The target is a bacterial protein-tyrosine-phosphatase.

Target sequence: MTRILFICHGNICRSPMAQFVLQHMVNERGLSGDFTIDSCAVSREELGNPVHPGTRRILAQHGIPVPAHRARQLQRQDYSRYDLLIAMEQKNLSGIRRIVGPDIQNKVHLLLCYTRSPGDIADPWYTGDFAPTYRDVTAGCQGLLQALGHI

Starting minibinder sequence: QLLPLEEAIERFFEVVERDRAAYRAFFARRGGERGAKLFDNLNGFPDVEASVRMFLRRHADAFRRFFAENQ

Computed backbone of the complex, before any changes:
Amino acid sequence: MTRILFICHGNICRSPMAQFVLQHMVNERGLSGDFTIDSCAVSREELGNPVHPGTRRILAQHGIPVPAHRARQLQRQDYSRYDLLIAMEQKNLSGIRRIVGPDIQNKVHLLLCYTRSPGDIADPWYTGDFAPTYRDVTAGCQGLLQALGHI
Amino acid sequence: QLLPLEEAIERFFEVVERDRAAYRAFFARRGGERGAKLFDNLNGFPDVEASVRMFLRRHADAFRRFFAENQ
């Protein structure tokens, strides 16, 4: 059982996208029993809000289900509840450290660090362009599964 | 009196171009650099309007007062 928590600023665009992309990937491979996948935010800005319409649209275009989800904030206890805390951008890392404390077990990583082109995933909340974000999230999730030895 | 939130939001989209500087200042004041950047991308890509609506709903009380004063 591998417990994965995706984290972004608001938990309405990028981290729910990553959650549902990875969930779909493991479901298609018959691996759903080996994973617990969730997402949350570093900020309180969007608490209780549903997934952004742009994230819903891009996922629907790729045949990926979007279950009910409401934005929630990262809690200190999440550090012990998950094996990996995966951020979308560098700025998320300082917010995660502030909430959960020092990463003494080396659980906190950027999603794109699982690819050949590490870096930040663009925040489509500002741009409205969800295609490049989806592309990066998908590449990161594929790389994450490869690193975990599942593909 | 203050318009209901959702009516004020629809009116915002009708009138924002009449005084972009004032509305940009509101977005910057409530959301800092994130708010200003969001506002600067208005009329950009397809889903920016959804983000703007969510922003205005998050700051509903301040927005309704600002909108009434900026008439």

All structures and effects of sequence changes described here are inferred by computation rather than measured.

The first candidate, F45->N/R58->Y, outperforms the starting binder in silico. In a binder loop, F45 lies against target T127, G128 and D129, whereas the smaller asparagine only grazes T127 and G128. On binder helix 4, tyrosine gives up the salt bridge from R58 to target E45 but still rests against that residue. Elsewhere, binder D47 gains a backbone hydrogen bond to target H52, while some packing on target G54 and N49 is lost. These contacts do not clearly explain the gain, and both swaps pass together into the baseline, the best design so far.

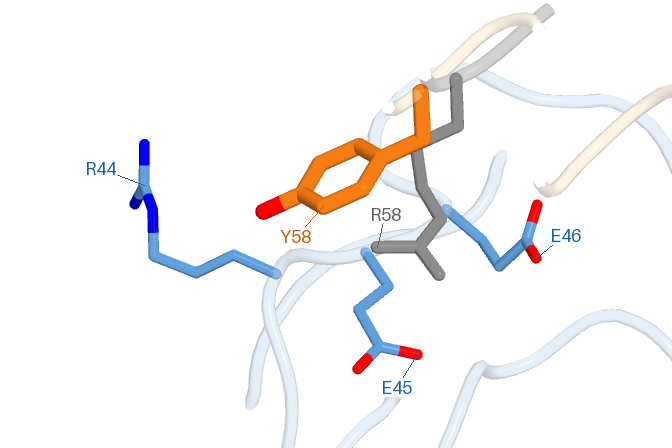
R58->Y is shown near target R44, E45 and E46, with the old side chain in gray, the new one in orange and target residues in blue. These views use one predicted model apiece and draw its polar contacts as dashes; a bond that most other predictions lack is treated as absent in the text.

With R34->G/S51->T, predicted binding is far weaker than for the baseline. R34, on binder helix 3, normally hydrogen bonds to target H9, forms salt bridges with E45 and D123, and lies against W125 and Y126. S51, on binder helix 4, hydrogen bonds to target H52 and the backbone of W125. Glycine removes the arginine side chain, and threonine adds a methyl group where space may be limited. The candidate cannot be placed reliably on the target, and neither swap is kept.

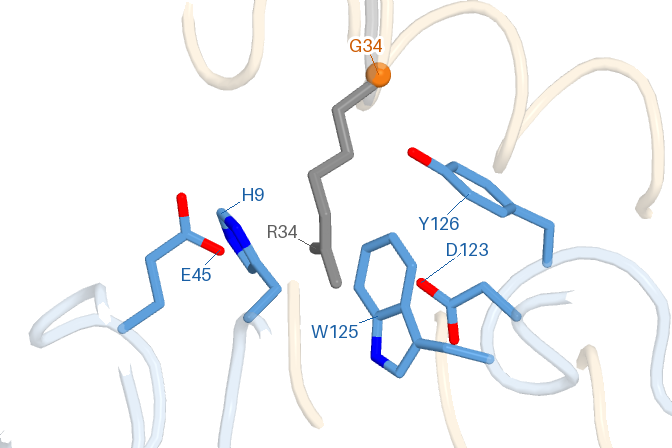
R34->G is superimposed on the baseline pose, among target H9, E45, D123, W125 and Y126.

R34->K/K37->R/N41->Q, all on helix 3, ranks far worse and yields no dependable model of the complex. In the baseline, binder K37 leans on target Y126, and binder N41 hydrogen bonds to the backbone of the same tyrosine. Each swap preserves charge or polarity while altering reach, which suggests that geometry matters along this helix, although no single swap can be blamed.

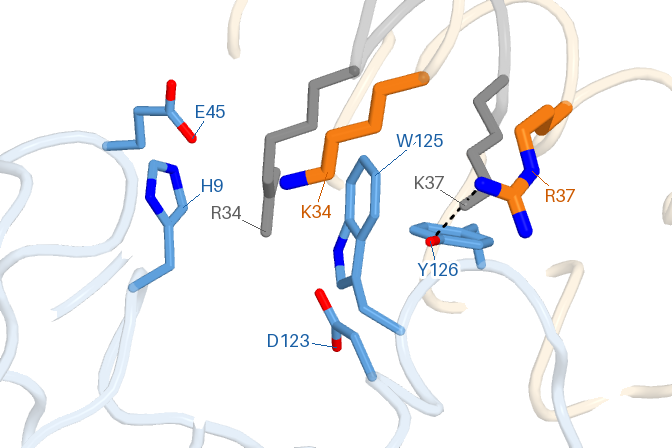
R34->K and K37->R appear with target H9, E45, D123, W125 and Y126.

The pair N41->Y/D47->P is computed to be highly unfavorable. Binder D47, early in helix 4, forms a salt bridge with target R57 and a backbone hydrogen bond with H52. Proline has neither a charge nor a backbone amide hydrogen, while tyrosine puts a bulky ring where binder N41 meets the target backbone. Either could be disruptive, but the modelled placement is too uncertain to say which.

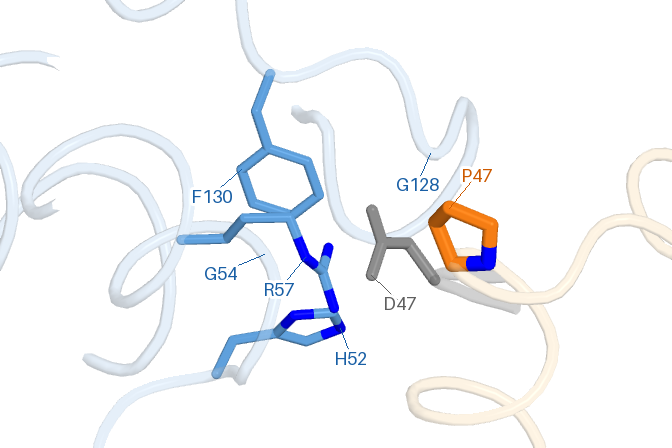
D47->P is overlaid on the baseline pose beside target H52, R57 and F130.

Candidate N41->M/S51->E/Y58->K underperforms the baseline by a wide margin in silico, and its position on the target is unresolved. Methionine cannot reproduce the hydrogen bond of binder N41, and lysine removes the ring that rests on target E45. Glutamate brings a longer, charged side chain to the spot where serine fits between target H52 and W125, plausibly crowding it.

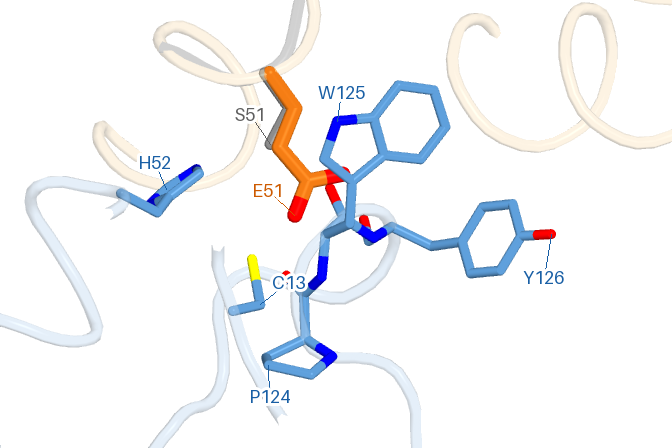
S51->E is set onto the baseline pose near target H52, P124, W125 and Y126.

The single swap L38->K makes predicted binding far weaker. From binder helix 3, leucine presses against the indole ring of target W125. No trustworthy pose emerges for the lysine variant, but the loss belongs to this position alone. A likely reason is that covering an aromatic surface with lysine draws a charged group away from water without compensation.

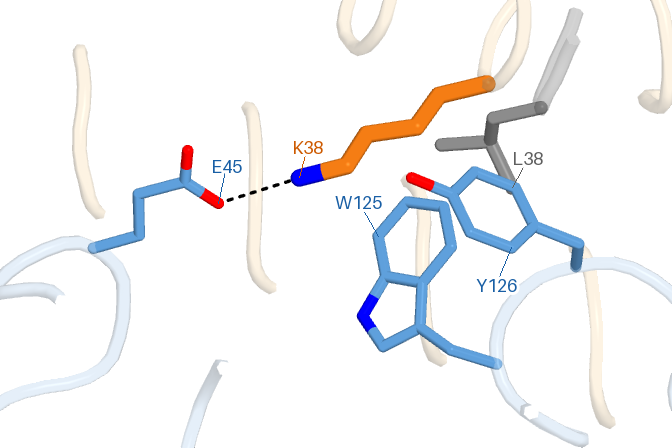
L38->K is shown with target E45, W125 and Y126.

Combining K37->R/S51->N/M54->L gives a candidate that ranks far worse. In the baseline, M54 on binder helix 4 fits against target I12, E46 and H52, a surface that branched leucine may follow less easily than flexible methionine. Asparagine may also misplace the hydrogen bonds of binder S51, and arginine changes the group beside target Y126. Without a reliable complex, these possibilities remain open.

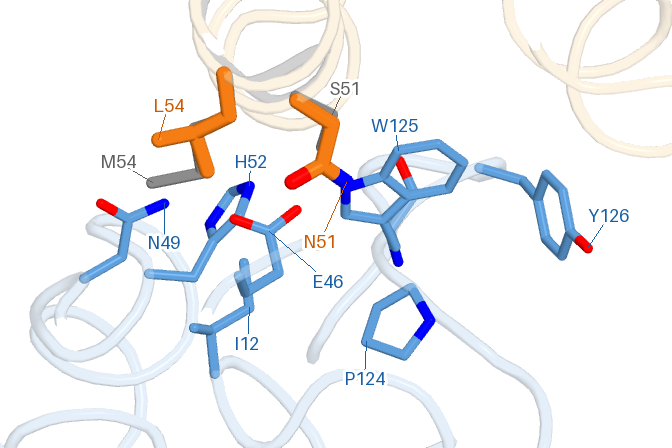
M54->L and S51->N are mapped onto the baseline pose, with target I12, E46, H52 and W125.

R30->Q/F39->L/F55->L is computed to be favorable. Binder positions 30, on helix 2, and 39, on helix 3, have no persistent contact with the target before or after, and leucine at binder position 55 touches target W125 as phenylalanine does. Binder E33 gains a salt bridge to target K91, and binder N45 a hydrogen bond to the backbone of target G128, while binder R34 loses its packing against target Y126. A small adjustment in how the helices sit could account for this. All three swaps enter the baseline, with their separate contributions unknown.

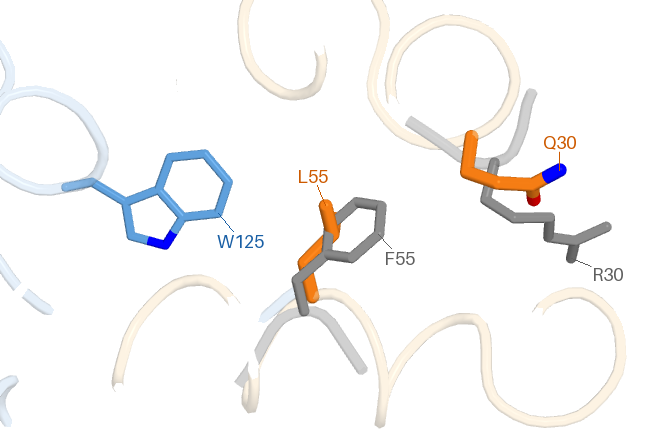
F55->L and R30->Q are displayed with target W125.

Against this new baseline, E33->K/R34->K/D47->P has far weaker predicted binding and no well-defined docking position. Lysine at binder position 33 turns the attraction to target K91 into a likely repulsion. The other swaps remove the arginine that bridges target E45 and D123 and the aspartate that pairs with target R57, so charge pairing is probably disturbed on both helices.

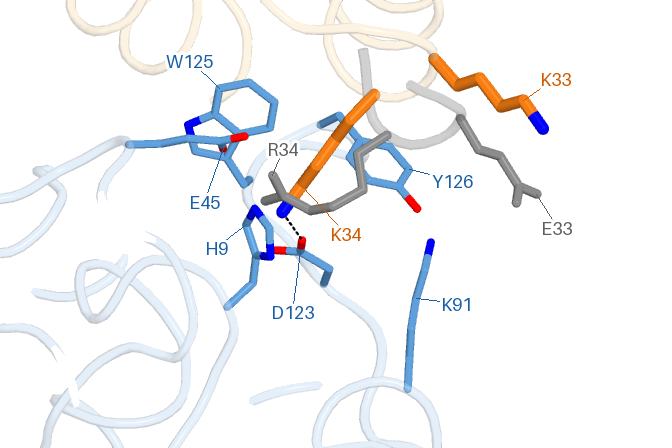
R34->K and E33->K are drawn alongside target H9, E45, K91 and D123.

Tried alone, R34->K ranks far worse. Lysine keeps the salt bridge to target D123 and lies against W125 and Y126, but loses the hydrogen bond to target H9 and the salt bridge to E45. The links from binder E33 to target K91, binder N45 to target G128 and binder M54 to target E46 also disappear. Positive charge is evidently insufficient here. The broad guanidinium group of arginine can engage several partners at once, which the single amine of lysine appears unable to match. This swap may also have been enough to undermine the earlier candidates that contain it.

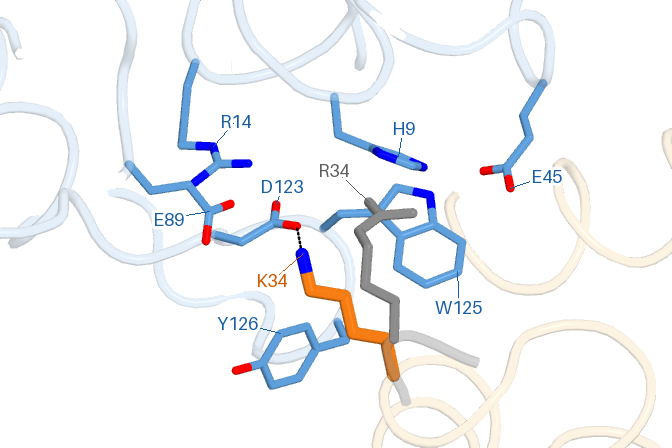
R34->K is seen among target H9, E45, D123, W125 and Y126.

In silico, N41->D/D47->S/L55->F greatly underperforms the baseline. Serine removes the charge facing target R57, and aspartate puts a carboxylate, which ordinarily cannot donate a hydrogen bond, next to the backbone of target Y126. Phenylalanine at binder position 55 is compatible with binding in earlier models, so the other two swaps are the likelier causes, though no credible pose is available to confirm this.

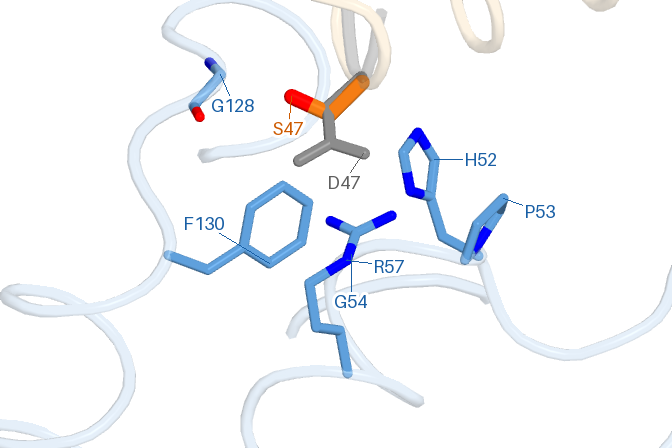
D47->S is superimposed on the baseline pose near target H52, R57, G128 and F130.

For D47->E/M54->Y/L55->F, the computed effect is strongly unfavorable. Locally, little seems amiss: glutamate retains the bonds to target R57 and H52 and adds a hydrogen bond to the backbone of G54, while both aromatic residues touch the same partners as their predecessors. Farther away, binder R34 gains contact with target Y126 as binder L38 loses it, and binder E33 and N45 lose their bonds to target K91 and G128. The larger side chains may shift the binder as a whole, so preserved local contacts do not guarantee a preserved fit.

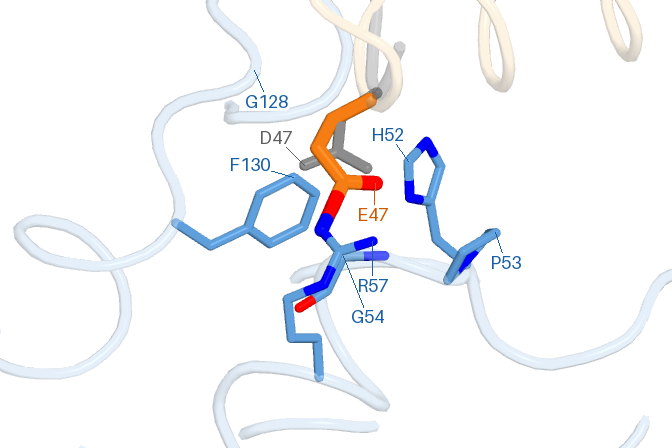
D47->E is shown with target H52, G54, R57 and F130.

Predicted binding for L38->V/M54->E/Y58->F is far weaker, and the arrangement of the complex is uncertain. Valine is shorter than the leucine that reaches target W125 and Y126, and is less suited to a helix. Glutamate at binder position 54 would face nonpolar I12 and acidic E46 on the target, a poor match for either. Phenylalanine removes the hydroxyl from the ring beside target E45, with an effect that cannot be separated from the rest.

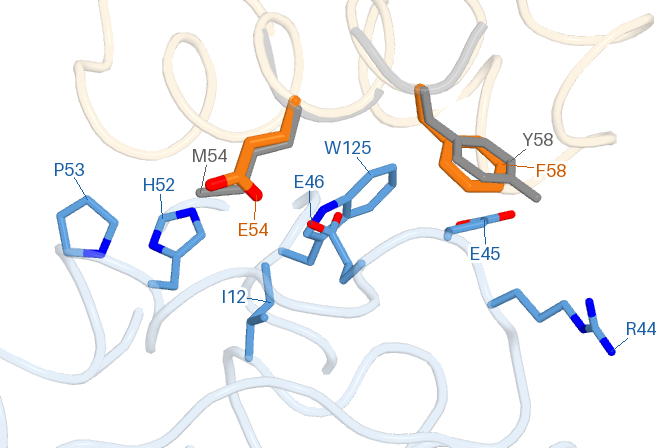
M54->E and Y58->F are overlaid on the baseline pose, with target I12, R44, E45, E46 and H52.

V52->A, on helix 4, ranks better and becomes part of the baseline. Neither valine nor alanine makes lasting contact with the target, and no contacts change elsewhere, so the interface does not explain the result. Alanine favors helices more than valine does and may steady the segment carrying binder S51, M54 and L55.

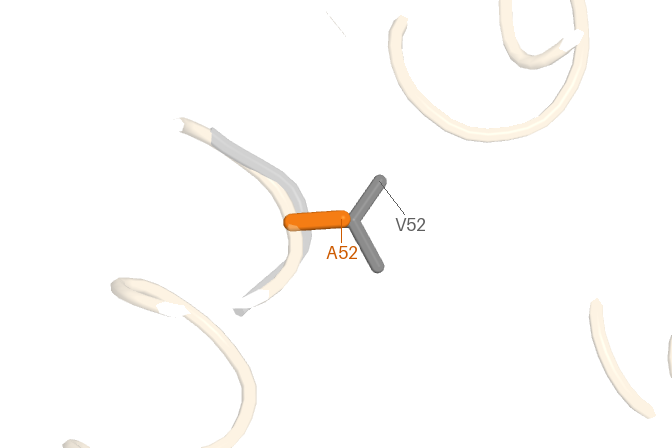
V52->A is shown with no target residue close enough to draw.

The swaps N45->D/D47->G/S51->K are computed to be very unfavorable, leaving no convincing pose. Binder N45 only brushes target G128 in the baseline, but the other two positions are closely engaged. Glycine removes the salt bridge to target R57 and may loosen helix 4, while lysine is probably too long to replace serine between target H52 and W125.

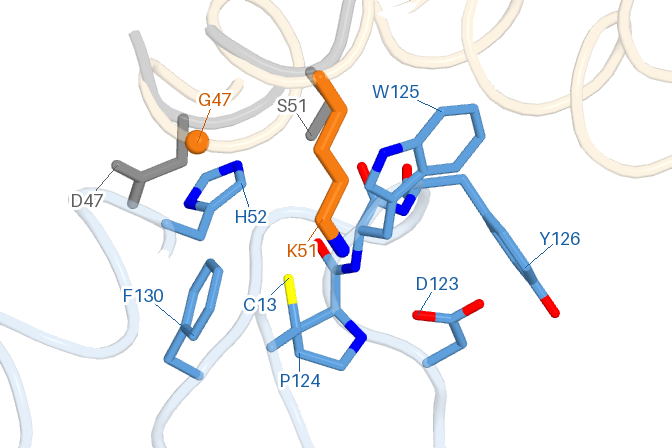
D47->G and S51->K are placed on the baseline pose beside target H52, D123, W125 and F130.

With N45->I/A50->L, the candidate ranks far worse than the baseline. Binder A50, on helix 4, sits against target P53, where leucine may not have room. Isoleucine puts a branched, nonpolar group in the binder loop near target G128. Since that loop position holds phenylalanine in the starting design, crowding at position 50 is a reasonable guess, but the complex is too poorly defined to test it.

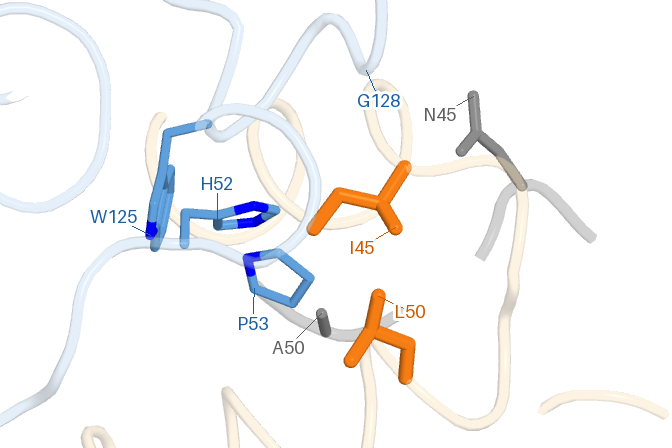
A50->L and N45->I are mapped onto the baseline pose near target H52, P53, W125 and G128.

Q30->L/D47->E/Y58->R underperforms in silico. Binder position 30 still has no regular target contact. Glutamate keeps the salt bridge to target R57 and reaches the backbone of G54, but lets go of H52. Arginine replaces the packing of tyrosine with hydrogen bonds to the backbone of target R44, E45 and L47, while binder M54 trades target E46 and H52 for N49. The added hydrogen bonds bring no net benefit, perhaps because the fit around target H52 suffers.

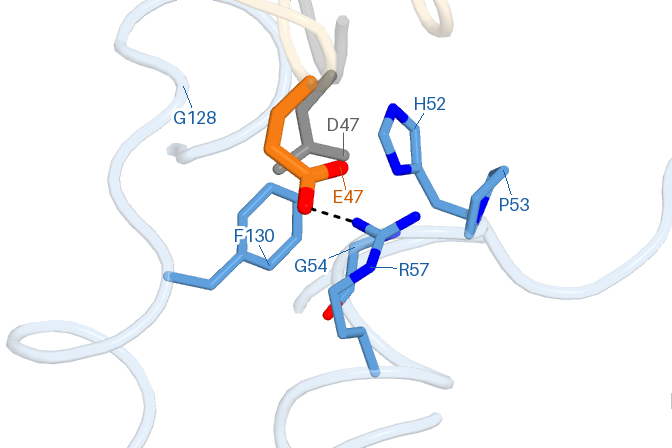
D47->E appears beside target H52, P53, G54, R57, G128 and F130.

The best design overall carries R30->Q/F39->L/F45->N/V52->A/F55->L/R58->Y. It ranks far better than the starting binder, and its interface is predicted with confidence.

Final sequence: QLLPLEEAIERFFEVVERDRAAYRAFFARQGGERGAKLLDNLNGNPDVEASARMLLRYHADAFRRFFAENQ

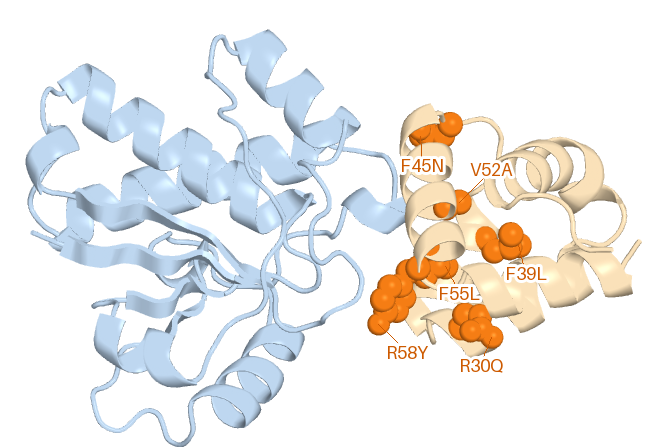
The whole final complex is shown with the target in pale blue, the binder in pale orange and side chains that differ from the start as orange spheres.

The predictions favor a binder that surrounds target W125 and Y126 with helices 3 and 4 and adds precisely placed polar contacts. The clearest preferences, each tested by a single swap, are for arginine at binder position 34, reaching target H9, E45 and D123, and for nonpolar leucine at position 38, against the target's aromatic pair. Lysine is strongly disfavored at both. On the same helix, the best design keeps E33 opposite target K91, with K37 and N41 engaging target Y126.

On binder helix 4, where the evidence for contact positions comes from combined swaps, the predictions favor aspartate at 47 for target R57 and H52, small alanine at 50 against target P53, and serine at 51 for hydrogen bonds to target H52 and W125. They also favor flexible, nonpolar methionine at 54 by target I12, leucine at 55 on target W125, and tyrosine at 58 along target R44 and E45. Away from the contact surface, alanine is preferred to valine at binder position 52. The changes to avoid, by the same predictions, are replacing binder R34 or D47 even with a residue of like charge, adding bulk at A50 or S51, and introducing charge at L38 or M54.